Side-chain swaps in a minibinder for ZapB

The target is cell division protein ZapB from Acidobacteriaceae.

Target sequence: MSTVALKDAELPISADDFNALEQRVLRTVELLKQEREARAMAEQNANTLQQLLDEQSAQLTKVQEQVKAFEQERETVRQRVERLLNQLEEISA

Starting binder: SDAIIAALEKMLKQSDSLLKIAYKQLAEAEAAGNDKLVAMHEKAIKKLKKPKSIIKEQLKILKS

The predicted pose of the binder on its target:
């Protein structure tokens, strides 16, 4: 049995190879950190926008209800005027 | 009334500004492959569009 073949398969890493690997690992870690920060920022921006959209939607609904109330008031007045005009026509000869 | 028309026009301008930002953030989420934010923005845009359309119709009636 030859243990020399096993030793040849496990060649030592040179100092230059280790430095190159270290720099690649450090760059990968930095890129992952930047990606994590970008996703957190996008999520915060989305939450802020969602709050503004909810507030806008509530305001639109409130204004729509005010418009409906105004239109109902106008119809009530119109009906009162029509009844008065009909009563005047019934009285007049 | 002129006050009601002015309020509705202000609401439409605010809605258009928010939709512009929402479409920009939707495009950014799509480019990033962030499916959760894509779904969130699509839902929010849809939720705002219907009331906006109703207000536009009311404005046409009030101005004619």
């Amino acid at each position: 049995m030859s243990t020399v073949a096993l030793k040849d398969a496990e060649l030592p890493i040179s100092a230059d190879d280790f430095n190159a690997l270290e720099q690649r690992v450090l760059r990968t870690v930095e890129l992952l950190k930047q990606e994590r920060e970008a996703r957190a920022m996008a999520e915060q921006n989305a939450n802020t926008l969602q709050q503004l959209l909810d507030e806008q939607s509530a305001q639109l609904t409130k204004v729509q209800e005010q418009v409906k109330a105004f239109e109902q008031e106008r119809e009530t007045v119109r009906q009162r005027v029509e009844r008065l005009l009909n009563q005047l026509e019934e009285i007049s000869a | 009334s002129d006050a009601i028309i002015a309020a509705l026009e202000k609401m439409l301008k605010q809605s258009d500004s928010l939709l512009k930002i929402a479409y920009k953030q939707l495009a950014e989420a799509e480019a990033a492959g962030n499916d959760k934010l894509v779904a969130m923005h699509e839902k929010a845009i849809k939720k705002l569009k219907k009331p906006k359309s109703i207000i536009k119709e009311q404005l046409k009636i009030l101005k004619s």

However plausible they seem, the structures and binding effects here are computed predictions, not measurements.

The starting binder is our first reference. Its Pro51 rests on target Leu60, and its Gln58 grazes target Val67. If P51Y and Q58V were the only differences, would binding stay the same?

Prediction: No, it would decrease. No reliable pose emerges, so contacts cannot tell us why.

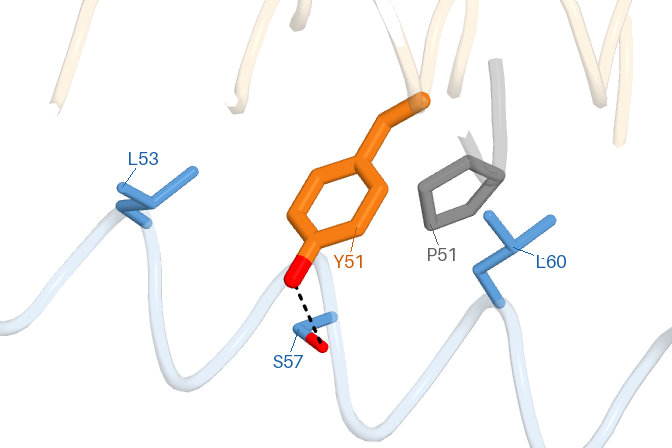
P51Y near target Leu53, Ser57 and Leu60, with the old side chain gray, the new one orange and target residues blue. Only one of the repeated predictions is pictured each time, with dashes for its possible hydrogen bonds; the text goes by what most predictions agree on, which may be fewer bonds.

Binder Met11 lies against target Gln59, Leu60 and Val63, with a backbone hydrogen bond to Gln56. What is M11L likely to do alongside Q58G, beside target Val67?

Prediction: Likely diminish binding. The candidate's placement is uncertain; flexible glycine may loosen the second helix.

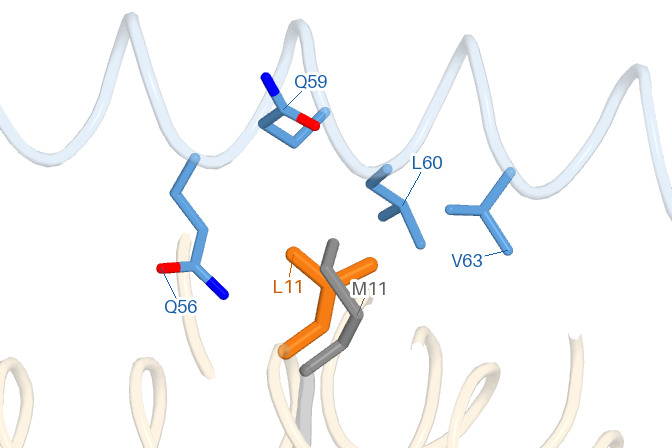
M11L beside target Gln56, Gln59, Leu60 and Val63.

The binder's loop residue Asn34 skims target Arg39, as Gln58 does target Val67. Were the binder to carry N34E and Q58F, how would it fare?

Prediction: Likely worse than the reference. Again there is no dependable pose, and replacing Gln58 is the common thread so far.

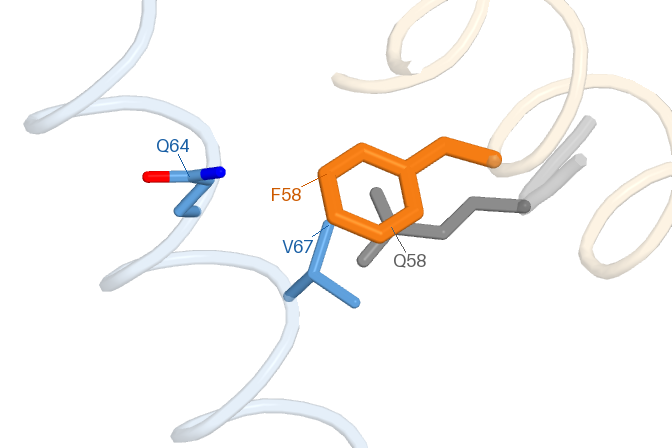
Q58F beside target Gln64 and Val67.

Binder Met40 only brushes target Ala46. If we paired M40F with M11L, over target Leu60, would binding stay the same?

Prediction: No, it would increase, and this becomes the reference. Leu11 keeps methionine's contacts, while Phe40 covers target Ala46 and Gln50 and binder His41 eases off Ala46. The ring may supply broader packing, though neither swap is tested alone. Glycine now looks the likelier culprit in the earlier pair.

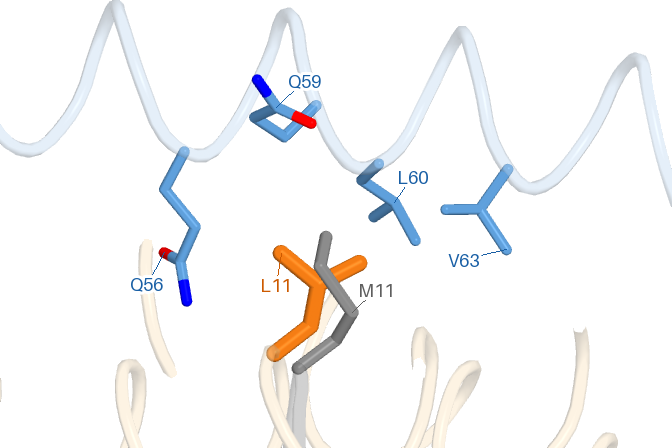
M11L among target Gln56, Gln59, Leu60 and Val63.

In the binder's first helix, Ala7 meets target Val63, and Leu18 meets target Leu52 and Gln56. What are A7L and L18P likely to do?

Prediction: Likely diminish binding sharply. No convincing complex forms. Proline lacks the backbone hydrogen a helix needs and probably disrupts this one.

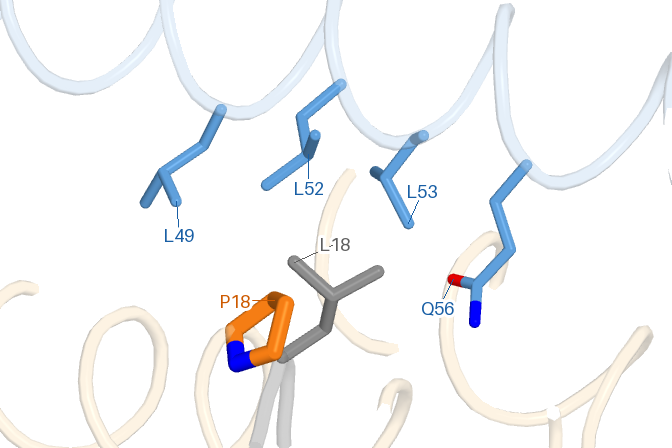
L18P facing target Leu49, Leu52, Leu53 and Gln56.

In the binder's second helix, Leu37 touches target Ala42 and Leu48 touches target Leu53. How would a candidate with L37H and L48I fare?

Prediction: Likely on par with the reference, and a tie carries nothing forward. Both contacts survive, and His37 adds packing and a hydrogen bond to target Glu43, perhaps too exposed to water to matter.

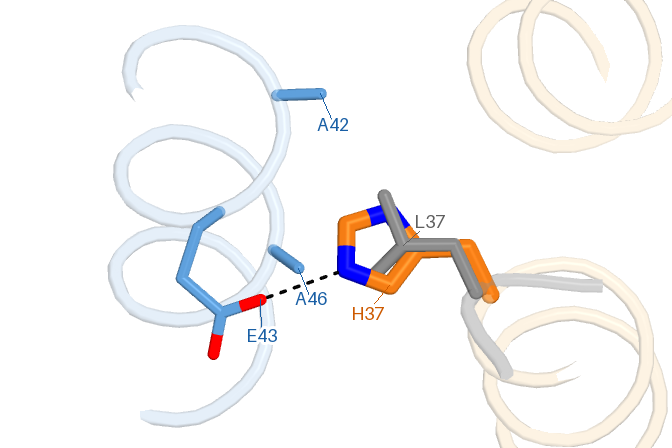
L37H beside target Ala42, Glu43 and Ala46.

Binder Leu18 sits on target Leu52 and Gln56, while binder Leu62 has no steady partner. With L18F and L62V, would binding stay the same?

Prediction: No, it would increase, and both swaps enter the reference. Phe18 adds target Leu53, and Val62 reaches target Val67 and Phe70. Binder Ile21 gains target Leu49, and binder Ile54 gains target Leu60 and Gln64, suggesting a snugger fit along both helices.

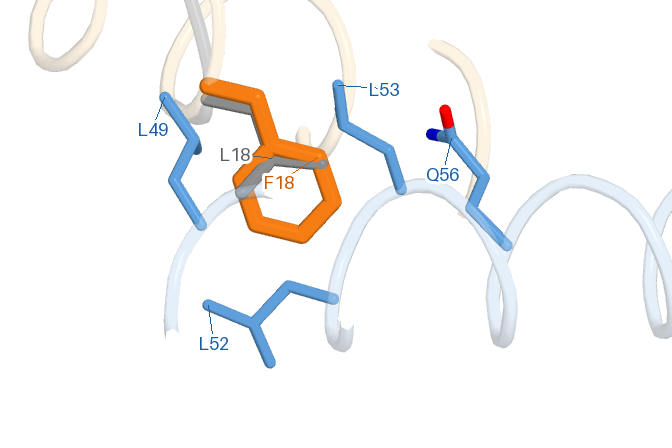
L18F facing target Leu49, Leu52, Leu53 and Gln56.

Binder Gln14 grazes target Gln56, and binder Leu48 leans on target Leu53. What are Q14Y and L48V likely to do?

Prediction: Likely diminish binding greatly. Without a trustworthy pose we can only guess: valine may be too short for Leu53, or tyrosine may fit poorly.

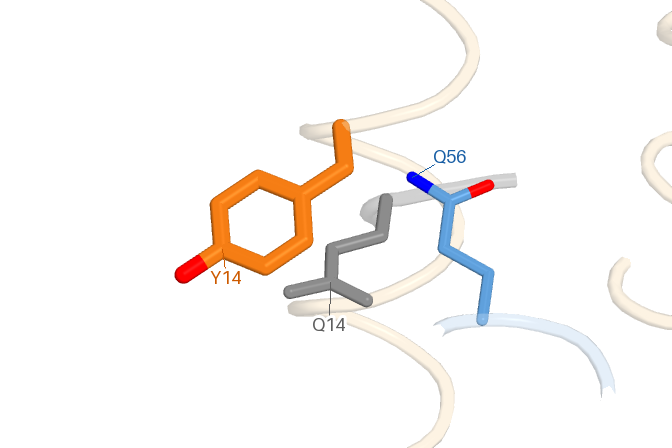
Q14Y beside target Gln56.

Binder Gln25 contacts target Asn45, binder Gln58 now lies on target Gln64 and Val67, and the binder's terminal Ser64 hydrogen-bonds to target Arg74. How would Q25F, Q58M and S64E fare together?

Prediction: Likely far worse than the reference. Phe25 adds target Leu49 and Met58 keeps its neighbors, but Glu64 loses the bonds to Arg74 despite its complementary charge. That loss, with thinner packing at binder Phe18, Ile21 and Ile54, may explain the drop.

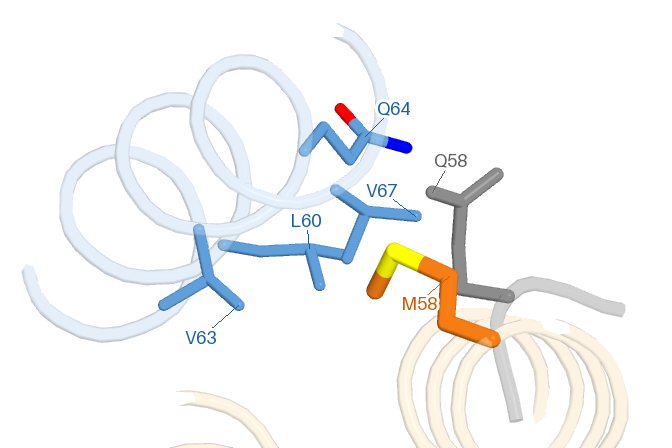
Q58M near target Leu60, Val63, Gln64 and Val67.

Binder Phe18 covers target Leu52, Leu53 and Gln56. Binder Ile61 meets target Val67 and Glu71, with a backbone hydrogen bond to Arg74. With F18L and I61K, would binding stay the same?

Prediction: Yes, about the same, so the reference stands. Lys61 retains only the backbone bond, while Leu18 reaches the same partners as phenylalanine, suggesting the ring is dispensable.

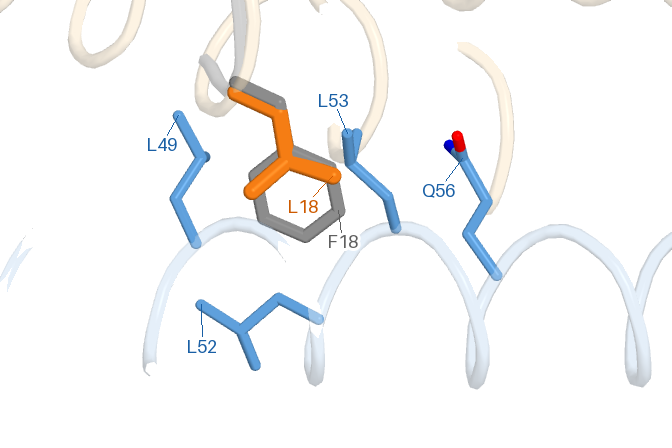
F18L facing target Leu49, Leu52, Leu53 and Gln56.

Binder Ile4 rests on target Gln66 and Phe70, Leu8 on target Val63, and Ile61 on target Val67 and Glu71. What are I4A, L8V and I61P likely to do?

Prediction: Likely diminish binding severely. The candidate cannot be placed with confidence. Shorter side chains plausibly strip away hydrophobic packing, and proline may fray the second helix.

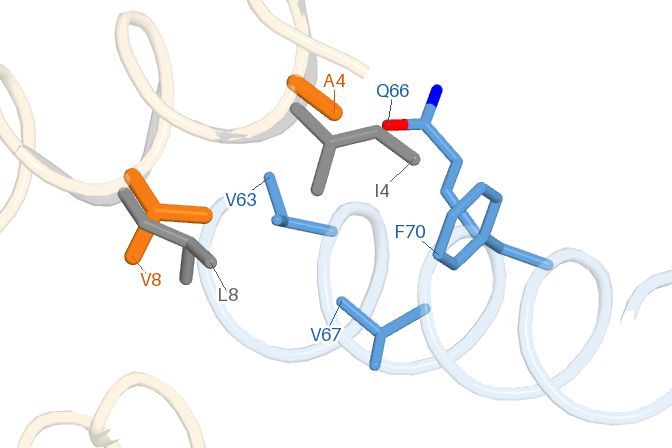
I4A and L8V laid onto the reference pose, near target Val63, Gln66, Val67 and Phe70.

Binder His41 only skims target Ala46 and Leu49, and Pro51 now just brushes target Leu60. How would the binder fare with H41Y and P51N, plus F18L over target Leu52, Leu53 and Gln56?

Prediction: Likely better than the reference, which it replaces. Tyr41 settles against target Ala46 and Leu49 and hydrogen-bonds to the Ala46 backbone. Asn51 bonds to target Gln56 and Ser57 while touching Leu60, and Leu18 shifts to target Leu49 and Leu52. The new bonds and the removal of a helical proline may both help, but we cannot divide the credit.

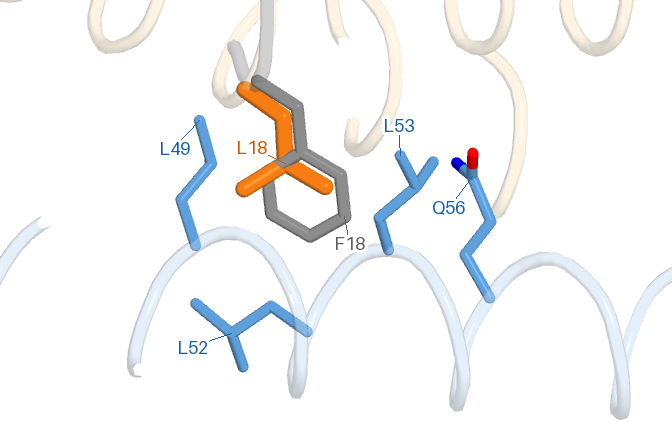
F18L among target Leu49, Leu52, Leu53 and Gln56.

Binder Lys10 has no steady contact, Tyr41 bonds to target Ala46, and Ile61 lies on target Val67 and Glu71. With K10F, Y41H and I61K, would binding stay the same?

Prediction: Yes, roughly. Phe10 finds no partner, Lys61 keeps isoleucine's contacts, and His41 touches Ala46 without the hydrogen bond, so that bond may not be essential.

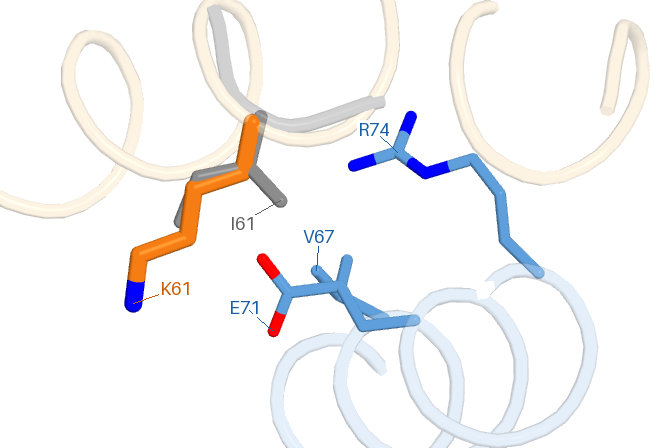
I61K beside target Val67, Glu71 and Arg74.

Binder Ser15 hydrogen-bonds to target Gln56, and binder Leu37 touches target Ala42. What are S15A and L37F likely to do to binding?

Prediction: Likely nothing. Ala15 gives up the bond while Phe37 spreads onto target Glu43 and Ala46. The effects may cancel, or both may be small.

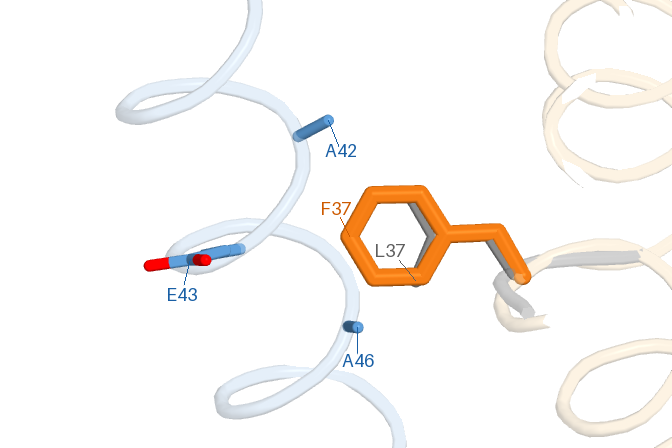
L37F beside target Ala42, Glu43 and Ala46.

Binder Gln14 now hydrogen-bonds to target Gln56, and binder Ile55 presses on target Leu60. How would a candidate with Q14K and I55V fare?

Prediction: Likely on par with the reference. Val55 still reaches Leu60, while Lys14 scarcely meets Gln56, so the lost bond appears expendable.

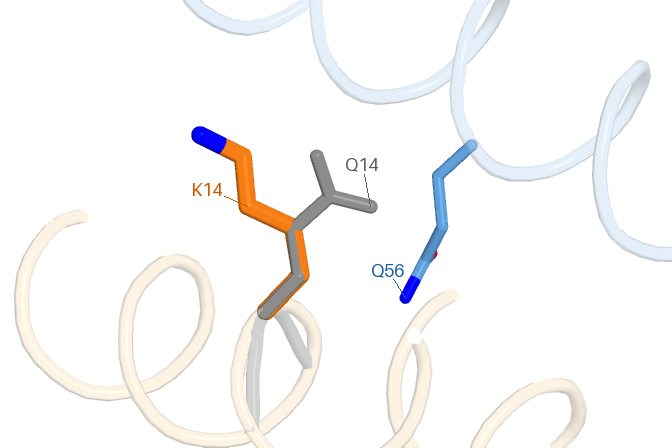
Q14K beside target Gln56.

Binder Ser1 brushes target Phe70. If S1D and I55V, over target Leu60, were the only differences, would binding stay the same?

Prediction: Yes, essentially. Asp1 remains peripheral and Val55 keeps its contact, suggesting a smaller branched side chain suffices there.

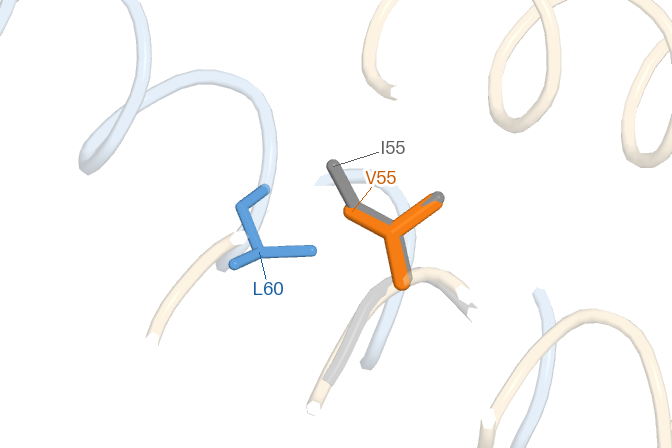
I55V against target Leu60.

Binder Gln25 now only grazes target Asn45 and Leu49, while Gln14 bonds to target Gln56. What are Q14F and Q25R likely to do to binding?

Prediction: Likely nothing. Arg25 lies along target Asn45, and Phe14 loses the bond but covers target Leu52 and Gln56. Since a ring seems tolerated here, suspicion for the earlier Q14Y and L48V result shifts toward valine.

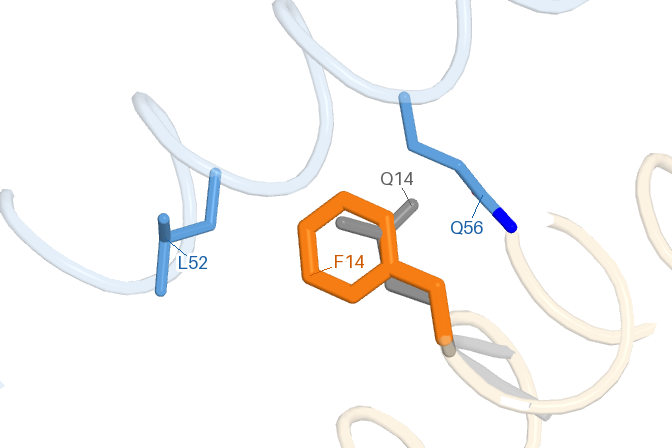
Q14F beside target Leu52 and Gln56.

Binder Ser1 skims target Phe70, Lys47 rests on target Leu53, and Gln58 meets target Gln64 and Val67. How would S1F, K47Y and Q58T fare?

Prediction: Likely worse than the reference. Phe1 engages Phe70 and Tyr47 adds a hydrogen bond to target Ser57, but Thr58 and binder Ile54 lose target Gln64, and binder Ile61 loses target Val67 and Arg74. Loosening this end probably outweighs the gains.

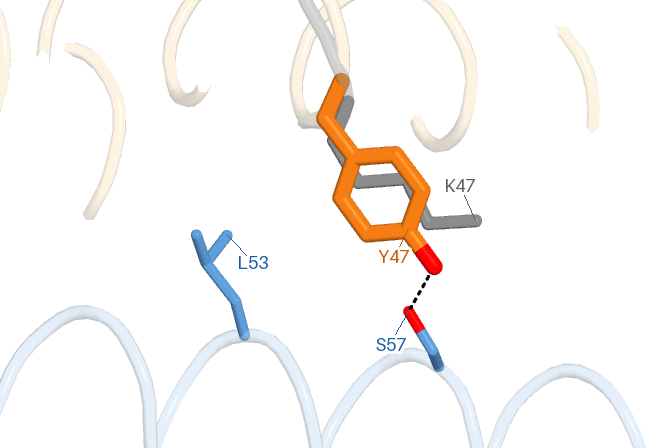
K47Y beside target Leu53 and Ser57.

Binder Ser15 and Asn51 both bond to target Gln56, Asn51 also to target Ser57, and Ile61 touches target Val67 and Glu71. With S15T, N51R and I61K, would binding stay the same?

Prediction: Yes, about the same. Thr15 and Lys61 preserve the old contacts. Arg51 bonds to target Gln56 and the Leu53 backbone, perhaps offsetting contacts lost at binder Leu11, Leu18 and Lys47.

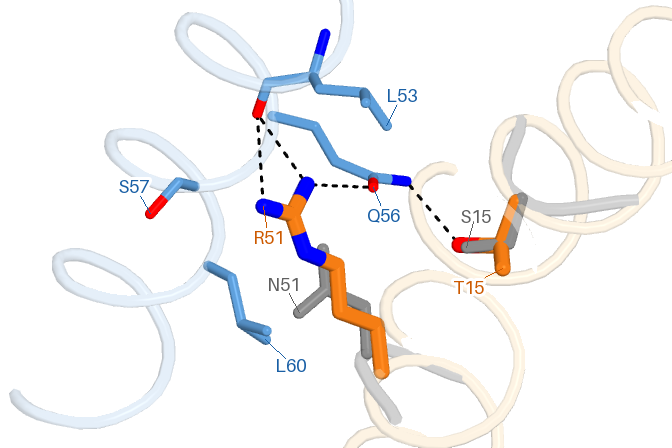
N51R and S15T near target Leu53, Gln56, Ser57 and Leu60.

The best design overall carries M11L, M40F, H41Y, P51N and L62V. It has a confidently modelled interface and is predicted to bind far better than the start.

Final binder: SDAIIAALEKLLKQSDSLLKIAYKQLAEAEAAGNDKLVAFYEKAIKKLKKNKSIIKEQLKIVKS

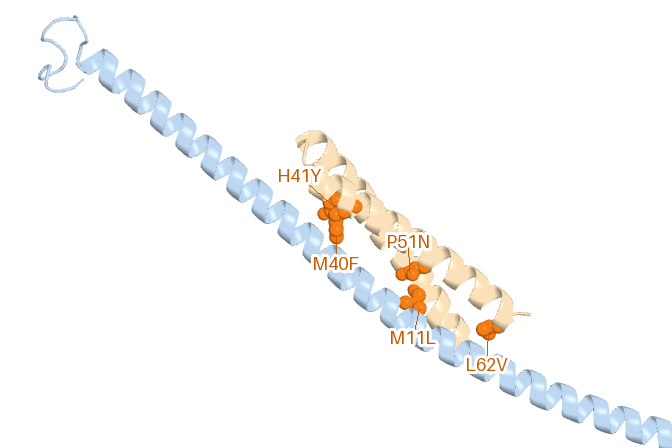
The final complex, target pale blue and binder pale orange, with side chains that differ from the start as orange spheres.

So what does ZapB want? The predictions favor two intact helices covering its hydrophobic stripe. Binder Phe40 and Tyr41 lay rings over the small target Ala46, though histidine also seems to serve at 41. Binder Leu18 and Leu48 cover target Leu49, Leu52 and Leu53, and aliphatic side chains at binder positions 4, 8, 11, 54, 55 and 62 follow the stripe from target Leu60 to Phe70.

They also favor a hydrogen-bonding side chain at binder position 51, facing target Gln56, and keeping binder Gln58 against target Gln64 and Val67 and binder Ser64 by target Arg74. Binder positions 14, 37 and 55 allow some variety, and 61 accepts lysine. The predictions disfavor prolines within the helices, trimming binder Ile4, Leu8 or Leu48, and replacing Gln58, although each of these warnings rests on swaps made in combination.